# Minibinder variants against a Marichromatium aspartyl protease family protein

Target, an aspartyl protease family protein from Marichromatium (possibly one domain of it): MALALLCTVTTGPVMALDPCPGGQAQAAGPEARFYRDSRGDYRLRGRIGRSAVTFRLAPEADTVVLGEREAARLGLRYSRGRIVRHQGAAGVGLGHAVVLDSVQVGGLVRERVAAVVVTGDGSGEVLLGQSFLRGLRRCRDAGAIVLRALYHR

Starting design, a 74-residue minibinder: RRFRVVEVSDASLARARRLLEEVKKRRDASRAGYYLQLLILIVADFPGATDAEILALFDKFVDDPEGLRRYAAQ

Folding the sequences together gives this model.
């Protein structure tokens, strides 16, 4: 007796992302495209100030998040920032709140972006959290997550 | 599985710094920076605990910081 193996996939809010508007809207404005890698994460090279960094899309994070090694490379004076408590998948810890002068991801540039420098070196990636993502539209386009500015009119 | 951030209040920081002075009397003062980090975490996670309870948690986890992170997380 052979039973067909039915793969039951329960998908959460990610399947609720609307398709990106098609056609000419795609050519009209700046965007950032995150492609899914083999581990299911969405990464894109970008910049903080003049420094190149790898961002991981992290809508579950309150802010942009980076480790002390990356903060030192960026010349951030984080030790005088407000002390914050953070809680995530790696557990709880401390960090310093800072403000990044500019963050560039794809065609998008945002200024004065709130970030947290977590104690320790971290993973070497920068989490792209809600302090960058707020006020942007997220949509799905053929397996990519696309970020676009909201229309203000 | 969210990454959440909350500022540590000035009252919690002040309390942790006061408790650090008690810890420094009985432990290696050269590690004060590490001790302060642990005290801030414990005070922030257990604001209703007495100073004695905070210090007991500190003593329990001072040599097991990963244990503290797990304990405070869930």

The site centres on the target strand from Ile83 to Gln87, which pairs with the binder's first strand. At one end, binder Phe3 sits against target Ala61, Val65, His86 and Val118; at the other, acidic binder residues meet target Arg82. The binder's second helix covers target Arg85 and Val92 to Leu94.

All structures and binding effects here are model predictions, and experiments could show otherwise. Every swap is in the binder, and each variant is built on and compared with the running best.

## The paired strand and its flanks

The first variant is p.Val5Lys + p.Ala73Thr. Strand residue Val5 rests on target Val84 and Val116, with a backbone hydrogen bond to target Asp62; Ala73, in the fourth helix, grazes target Gln87 and Val92. Predicted binding is far weaker, and no reliable pose emerges. A long, charged lysine probably suits those valines poorly, though neither swap is isolated.

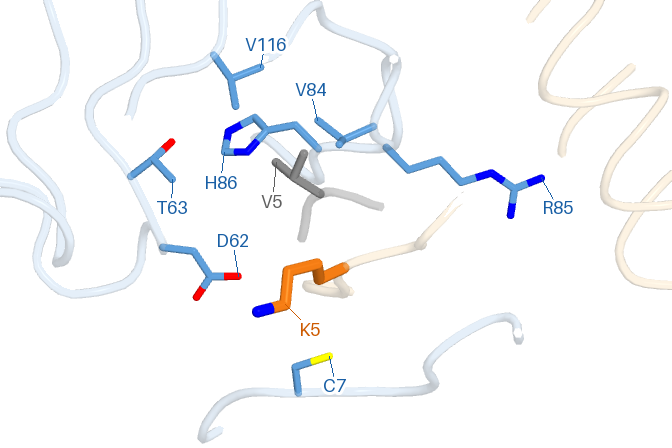
The p.Val5Lys swap near target Asp62, Val84 and Val116, with the old side chain gray, the new one orange and target residues blue. Dashes in these pictures mark polar contacts in a single prediction; the discussion ignores those that don't recur across predictions.

With p.Val5Leu, the valine facing target Val84 and Val116 becomes a larger hydrophobic residue. The variant is predicted to bind worse and has no dependable placement, suggesting that room here is limited even without a charge.

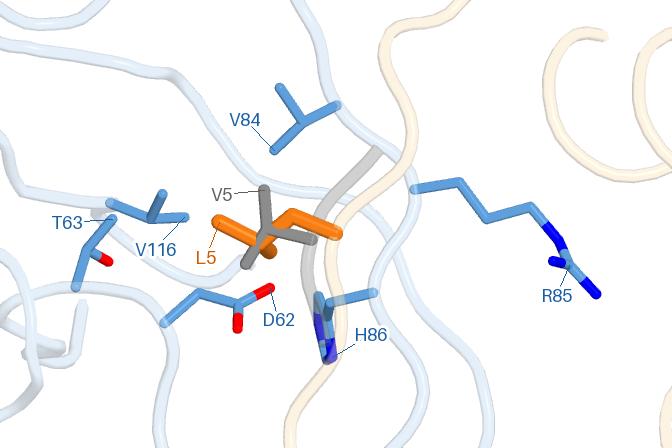
The p.Val5Leu swap beside target Val84, His86 and Val116.

In the opening loop, p.Arg2Asn + p.Phe3Ser replaces a marginal arginine and the ring lying on target Ala61, Val65, His86 and Val118. Predicted affinity is essentially unchanged, and the starting design stays. Ser3 keeps the backbone bonds to target Glu60 and Asp62 and hydrogen-bonds to target His86, perhaps offsetting the lost packing.

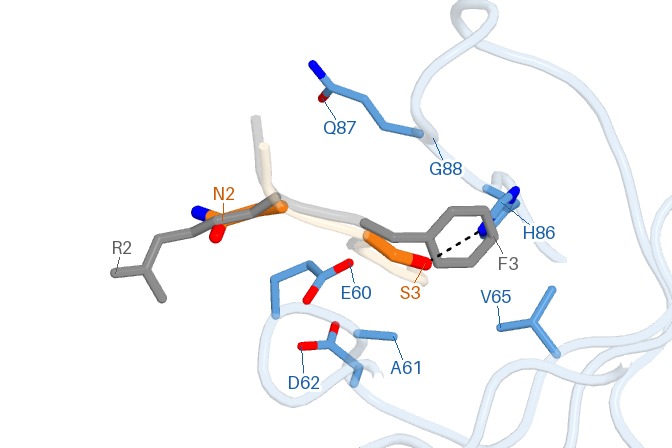
The p.Arg2Asn + p.Phe3Ser pair near target Glu60, Asp62 and His86.

Next, p.Arg1Gly + p.Ala72Met alters two glancing contacts: Arg1 with target Glu60, and fourth-helix Ala72 with target Arg85 and Val92. The modelled interaction gets stronger, making this the running best. Gly1 has no lasting contact, while Met72 packs against target Val92. That longer nonpolar reach may contribute, but the swaps cannot be separated.

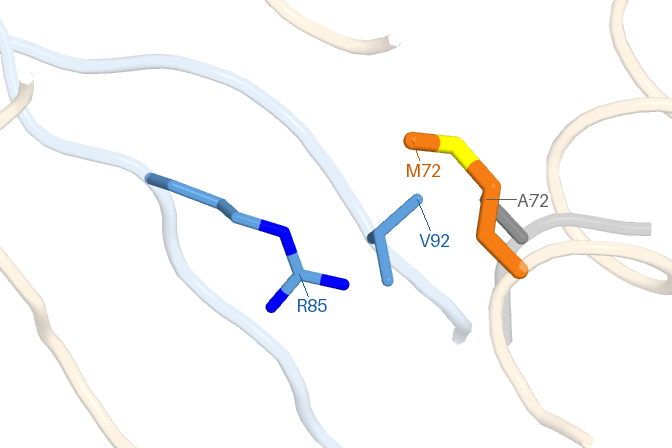
The p.Ala72Met swap beside target Arg85 and Val92.

Just past the strand lies p.Val8Leu + p.Asp10Glu. Val8 nestles against target Ile83 and Val84, its backbone bonding to target Arg82 and Ile83; first-helix Asp10 forms a salt bridge with target Arg82. Predicted affinity is much lower, with no credible pose. Either longer side chain could disturb a close fit.

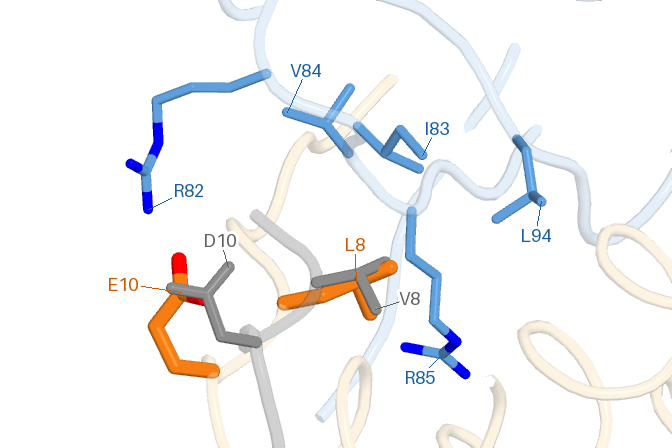
The p.Val8Leu + p.Asp10Glu pair near target Arg82, Ile83 and Val84.

Within the strand, p.Arg4Thr + p.Val5Ala changes Arg4, backbone-paired with target Gln87, and the valine on target Val84 and Val116. This variant is predicted to bind better, and both swaps carry forward. Thr4 keeps the pairing, Ala5 meets target Val84 and His86, and binder Phe3 now reaches target Val116. Alanine may make room for the ring, while threonine generally suits strands; either could matter.

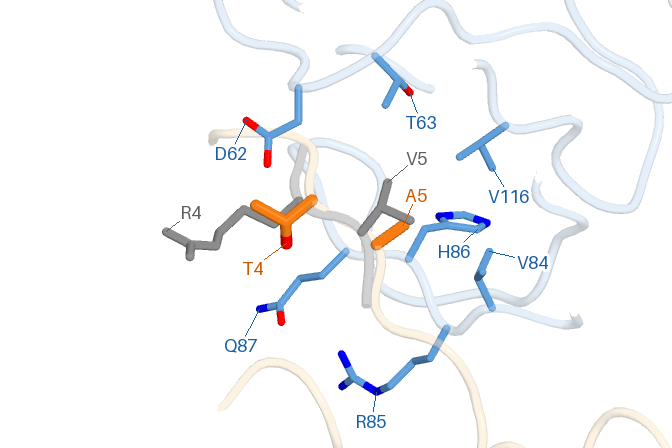
The p.Arg4Thr + p.Val5Ala pair along target Val84, His86 and Gln87.

## Around target Arg85

On the second helix, p.Asp45Ser replaces an aspartate that lies against target Arg85 in a salt bridge. Predicted affinity is higher, and the swap is kept. Ser45 hydrogen-bonds to the same arginine, while binder Gln37 leaves target Leu94. A small neutral partner may fit more easily, or shed its water at less cost.

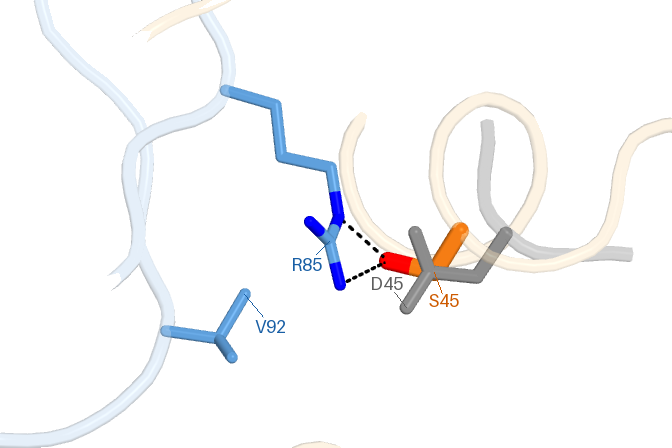
The p.Asp45Ser swap with target Arg85 and Val92.

The p.Val6Thr swap adds a hydroxyl where the binder's backbone pairs with target Arg85. Predicted binding is stronger, so Thr6 joins the running best. The pairing is unchanged, and the contacts do not explain the gain. Threonine may offer valine's strand-friendly branching with a polarity better suited to the nearby arginine.

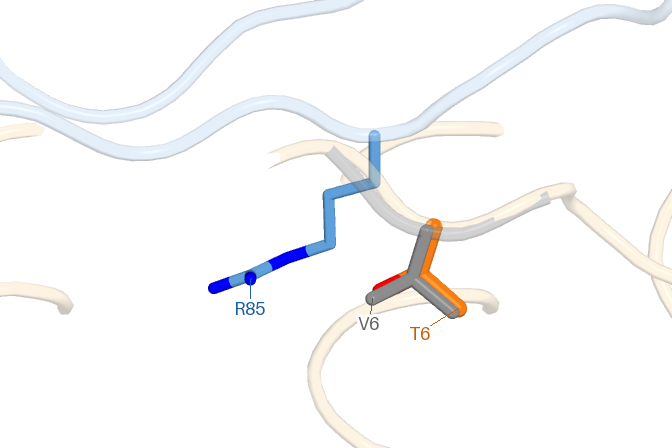
The p.Val6Thr swap opposite target Arg85.

## The strand ends and the Leu94 patch of the target

In p.Thr4Gln + p.Val8Ser, the residues replaced are Thr4, paired with target Gln87, and Val8, seated on target Ile83 and Val84. The modelled interaction gets much weaker, leaving no trustworthy pose. Serine plausibly offers too little nonpolar surface, although Gln4 may share responsibility.

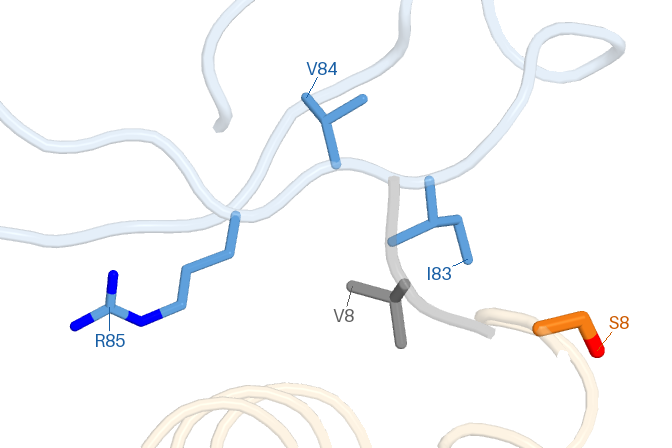
The p.Val8Ser swap, overlaid on the earlier design's pose, near target Ile83, Val84 and Arg85.

The second-helix swap p.Leu41Thr replaces the leucine covering target Gly93 and Leu94. It is predicted to bind far worse. Thr41 retains only target Leu94, and binder Phe3 shifts off target Val65, His86 and Val116 toward neighbouring loops. Because glycine has no side chain, covering it probably takes leucine's reach and nonpolar bulk.

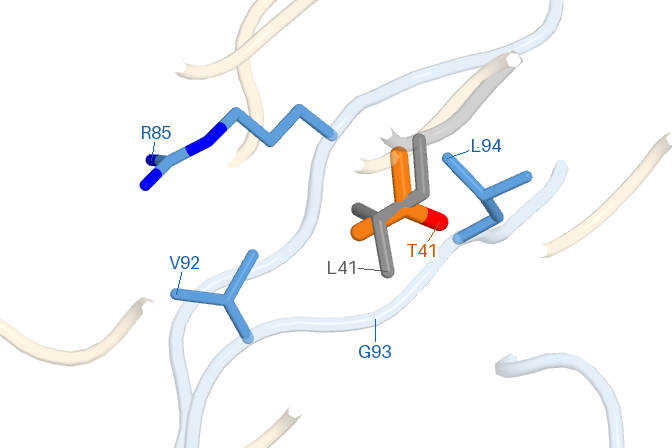
The p.Leu41Thr swap over target Val92, Gly93 and Leu94.

With p.Glu7Leu + p.Ala44Ile, the changes fall on strand residue Glu7, salt-bridged to target Arg82, and second-helix Ala44, which touches target Arg85. Predicted affinity is lower. Both new residues contact their respective arginines, but the bridge disappears and binder Phe3 shifts similarly. The missing charge is a plausible cause, as is extra bulk at position 44.

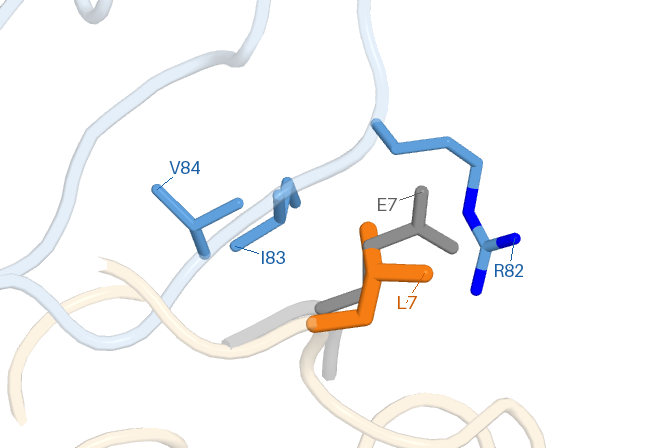
The p.Glu7Leu swap near target Arg82, Ile83 and Val84.

The variant p.Gly1Met + p.Val8Ile changes the terminal glycine, which skims target Glu60, Gly88 and Ala89, and the valine on target Ile83 and Val84. Predicted binding weakens. Met1 remains peripheral; Ile8 adds contact with target Arg85, while binder Phe3 loses target Val65, His86 and Val116. The larger residue at position 8 may nudge the strand.

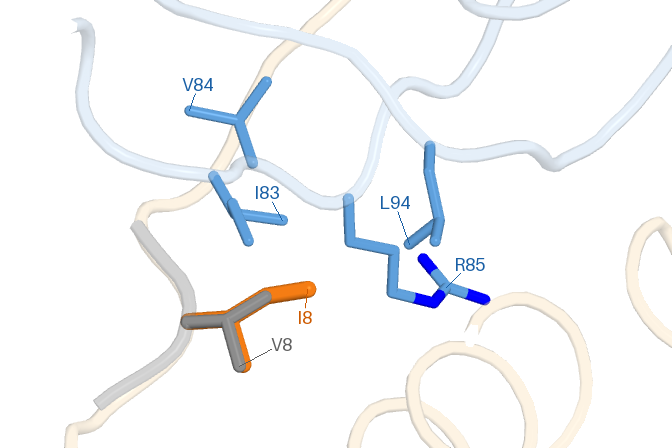
The p.Val8Ile swap against target Ile83, Val84 and Arg85.

At opposite ends of the strand, p.Phe3Asn + p.Glu7Ile replaces the ring on target Val65, His86, Val116 and Val118 and the glutamate bridging to target Arg82. The modelled interaction gets weaker. Asn3 keeps its backbone bonds but packs only against target loops, and Ile7 touches target Arg82 without a complementary charge. Either loss could be responsible.

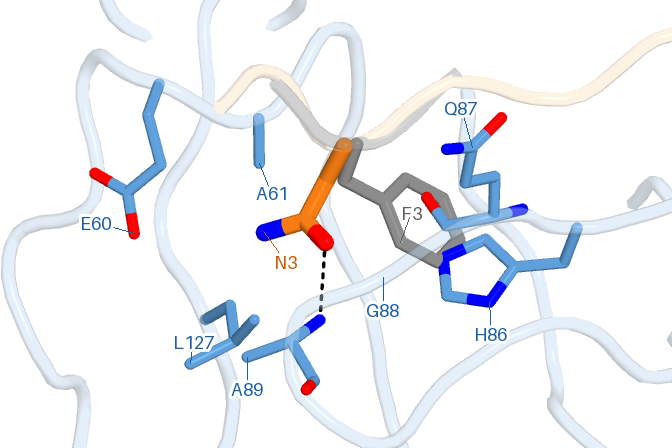
The p.Phe3Asn swap among target Glu60, Ala61, His86 and Gly88.

In p.Val8Ile + p.Leu55Ala, the valine on target Ile83 and Val84 changes alongside a third-helix leucine with no persistent target contact. The pair is predicted to bind worse. Ile8 again reaches target Arg85 and binder Phe3 moves toward the loops. Ala55 stays off the interface, though it could affect the fold.

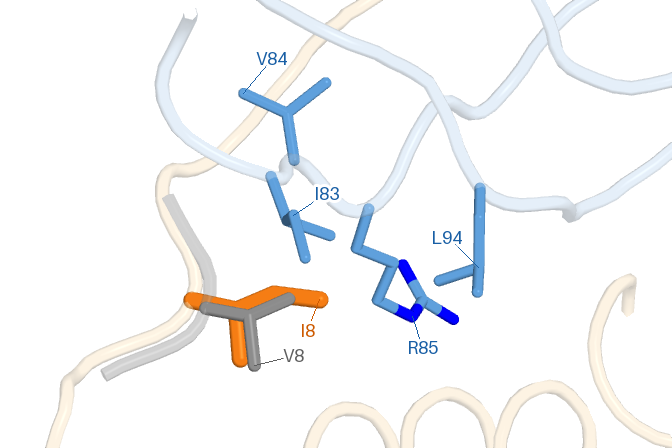
The p.Val8Ile swap near target Ile83, Arg85 and Leu94.

The combination p.Val8Ile + p.Ala52Glu changes that same valine and another third-helix residue away from the target. Predicted affinity falls. Glu52 makes no stable contact; Ile8 gains target Arg85 but loses its backbone bond to target Arg82, and binder Phe3 shifts again. Isoleucine is never tested alone, but three similar outcomes suggest it is too large.

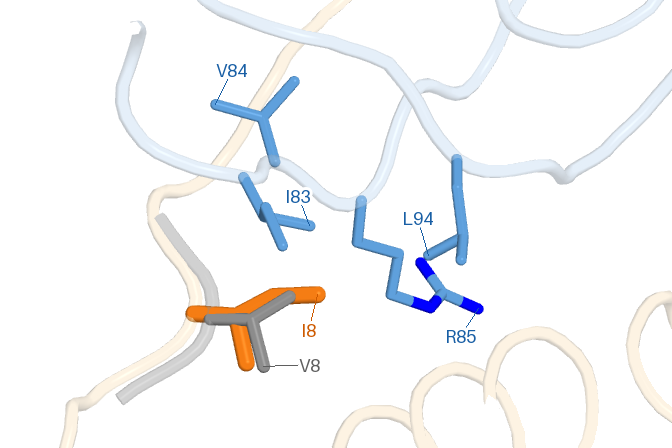
The p.Val8Ile swap alongside target Ile83 to Arg85.

On its own, p.Glu7Ser replaces the glutamate that packs and forms a salt bridge with target Arg82. Predicted binding is weaker. Ser7 still touches that arginine and hydrogen-bonds to it, while binder Phe3 slips toward the loops. Together with the leucine and isoleucine variants, this suggests that negative charge matters here.

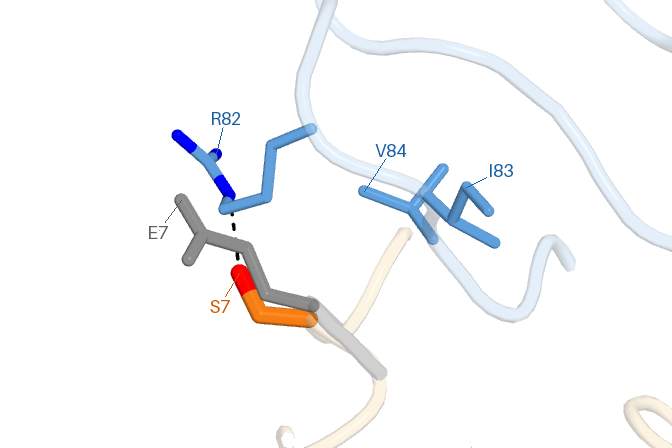
The p.Glu7Ser swap beside target Arg82, Ile83 and Val84.

The variant p.Phe3Asn + p.Leu41Val replaces both the ring beside target Val65 and His86 and the leucine over target Gly93 and Leu94. Predicted affinity is far lower. Asn3 hydrogen-bonds to target His86 but gives up most of the ring's packing, while Val41 keeps both neighbours. Since serine at position 3 is tolerated in an earlier background, looser coverage by the shorter valine may contribute.

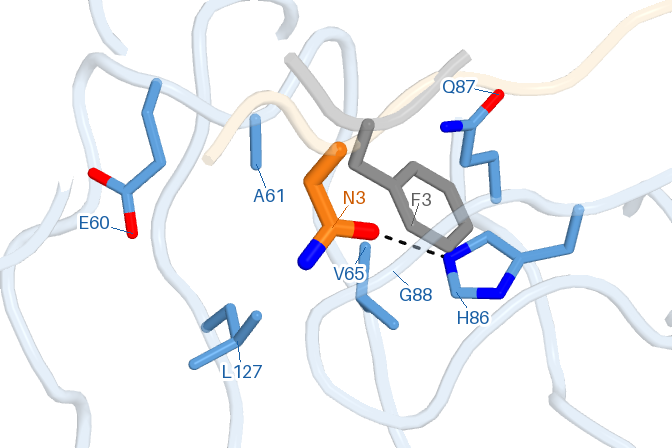
The p.Phe3Asn swap near target Ala61, Val65 and His86.

## The whole interface

The best design overall carries p.Arg1Gly + p.Arg4Thr + p.Val5Ala + p.Val6Thr + p.Asp45Ser + p.Ala72Met. It is predicted to bind far better than the start, with a confidently modelled interface.

Final sequence: GRFTATEVSDASLARARRLLEEVKKRRDASRAGYYLQLLILIVASFPGATDAEILALFDKFVDDPEGLRRYMAQ

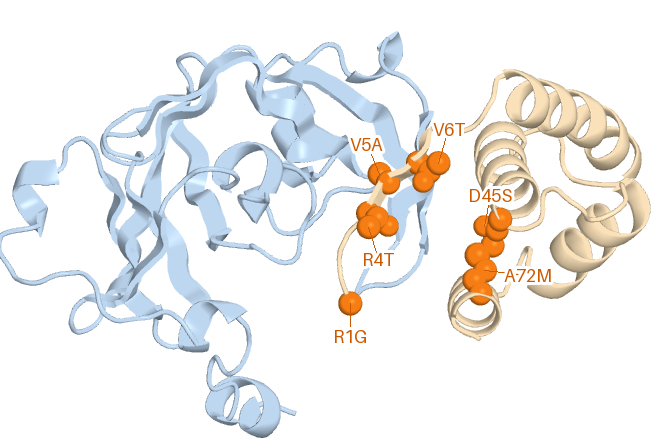
The final complex, with the target pale blue, the binder pale orange and side chains that differ from the start as orange spheres.

The predictions favor a binder strand paired with target Ile83 to Gln87, with small Ala5 between Thr4 and Thr6, acidic Glu7 and Asp10 facing target Arg82, and compact, nonpolar Val8. From the helices, they favor Leu41 over target Gly93 and Leu94, small polar Ser45 beside target Arg85, and possibly Met72 on target Val92. Binder Phe3 resting on target Val65, His86 and Val116 accompanies the best results, though the need for its ring is unproven.

They argue against long side chains at binder position 5, loss of charge at 7, anything larger or more polar than valine at 8, and shorter residues at 41. Single swaps support the preferences at 5, 6, 7, 41 and 45; the rest depend on combined swaps and are less certain.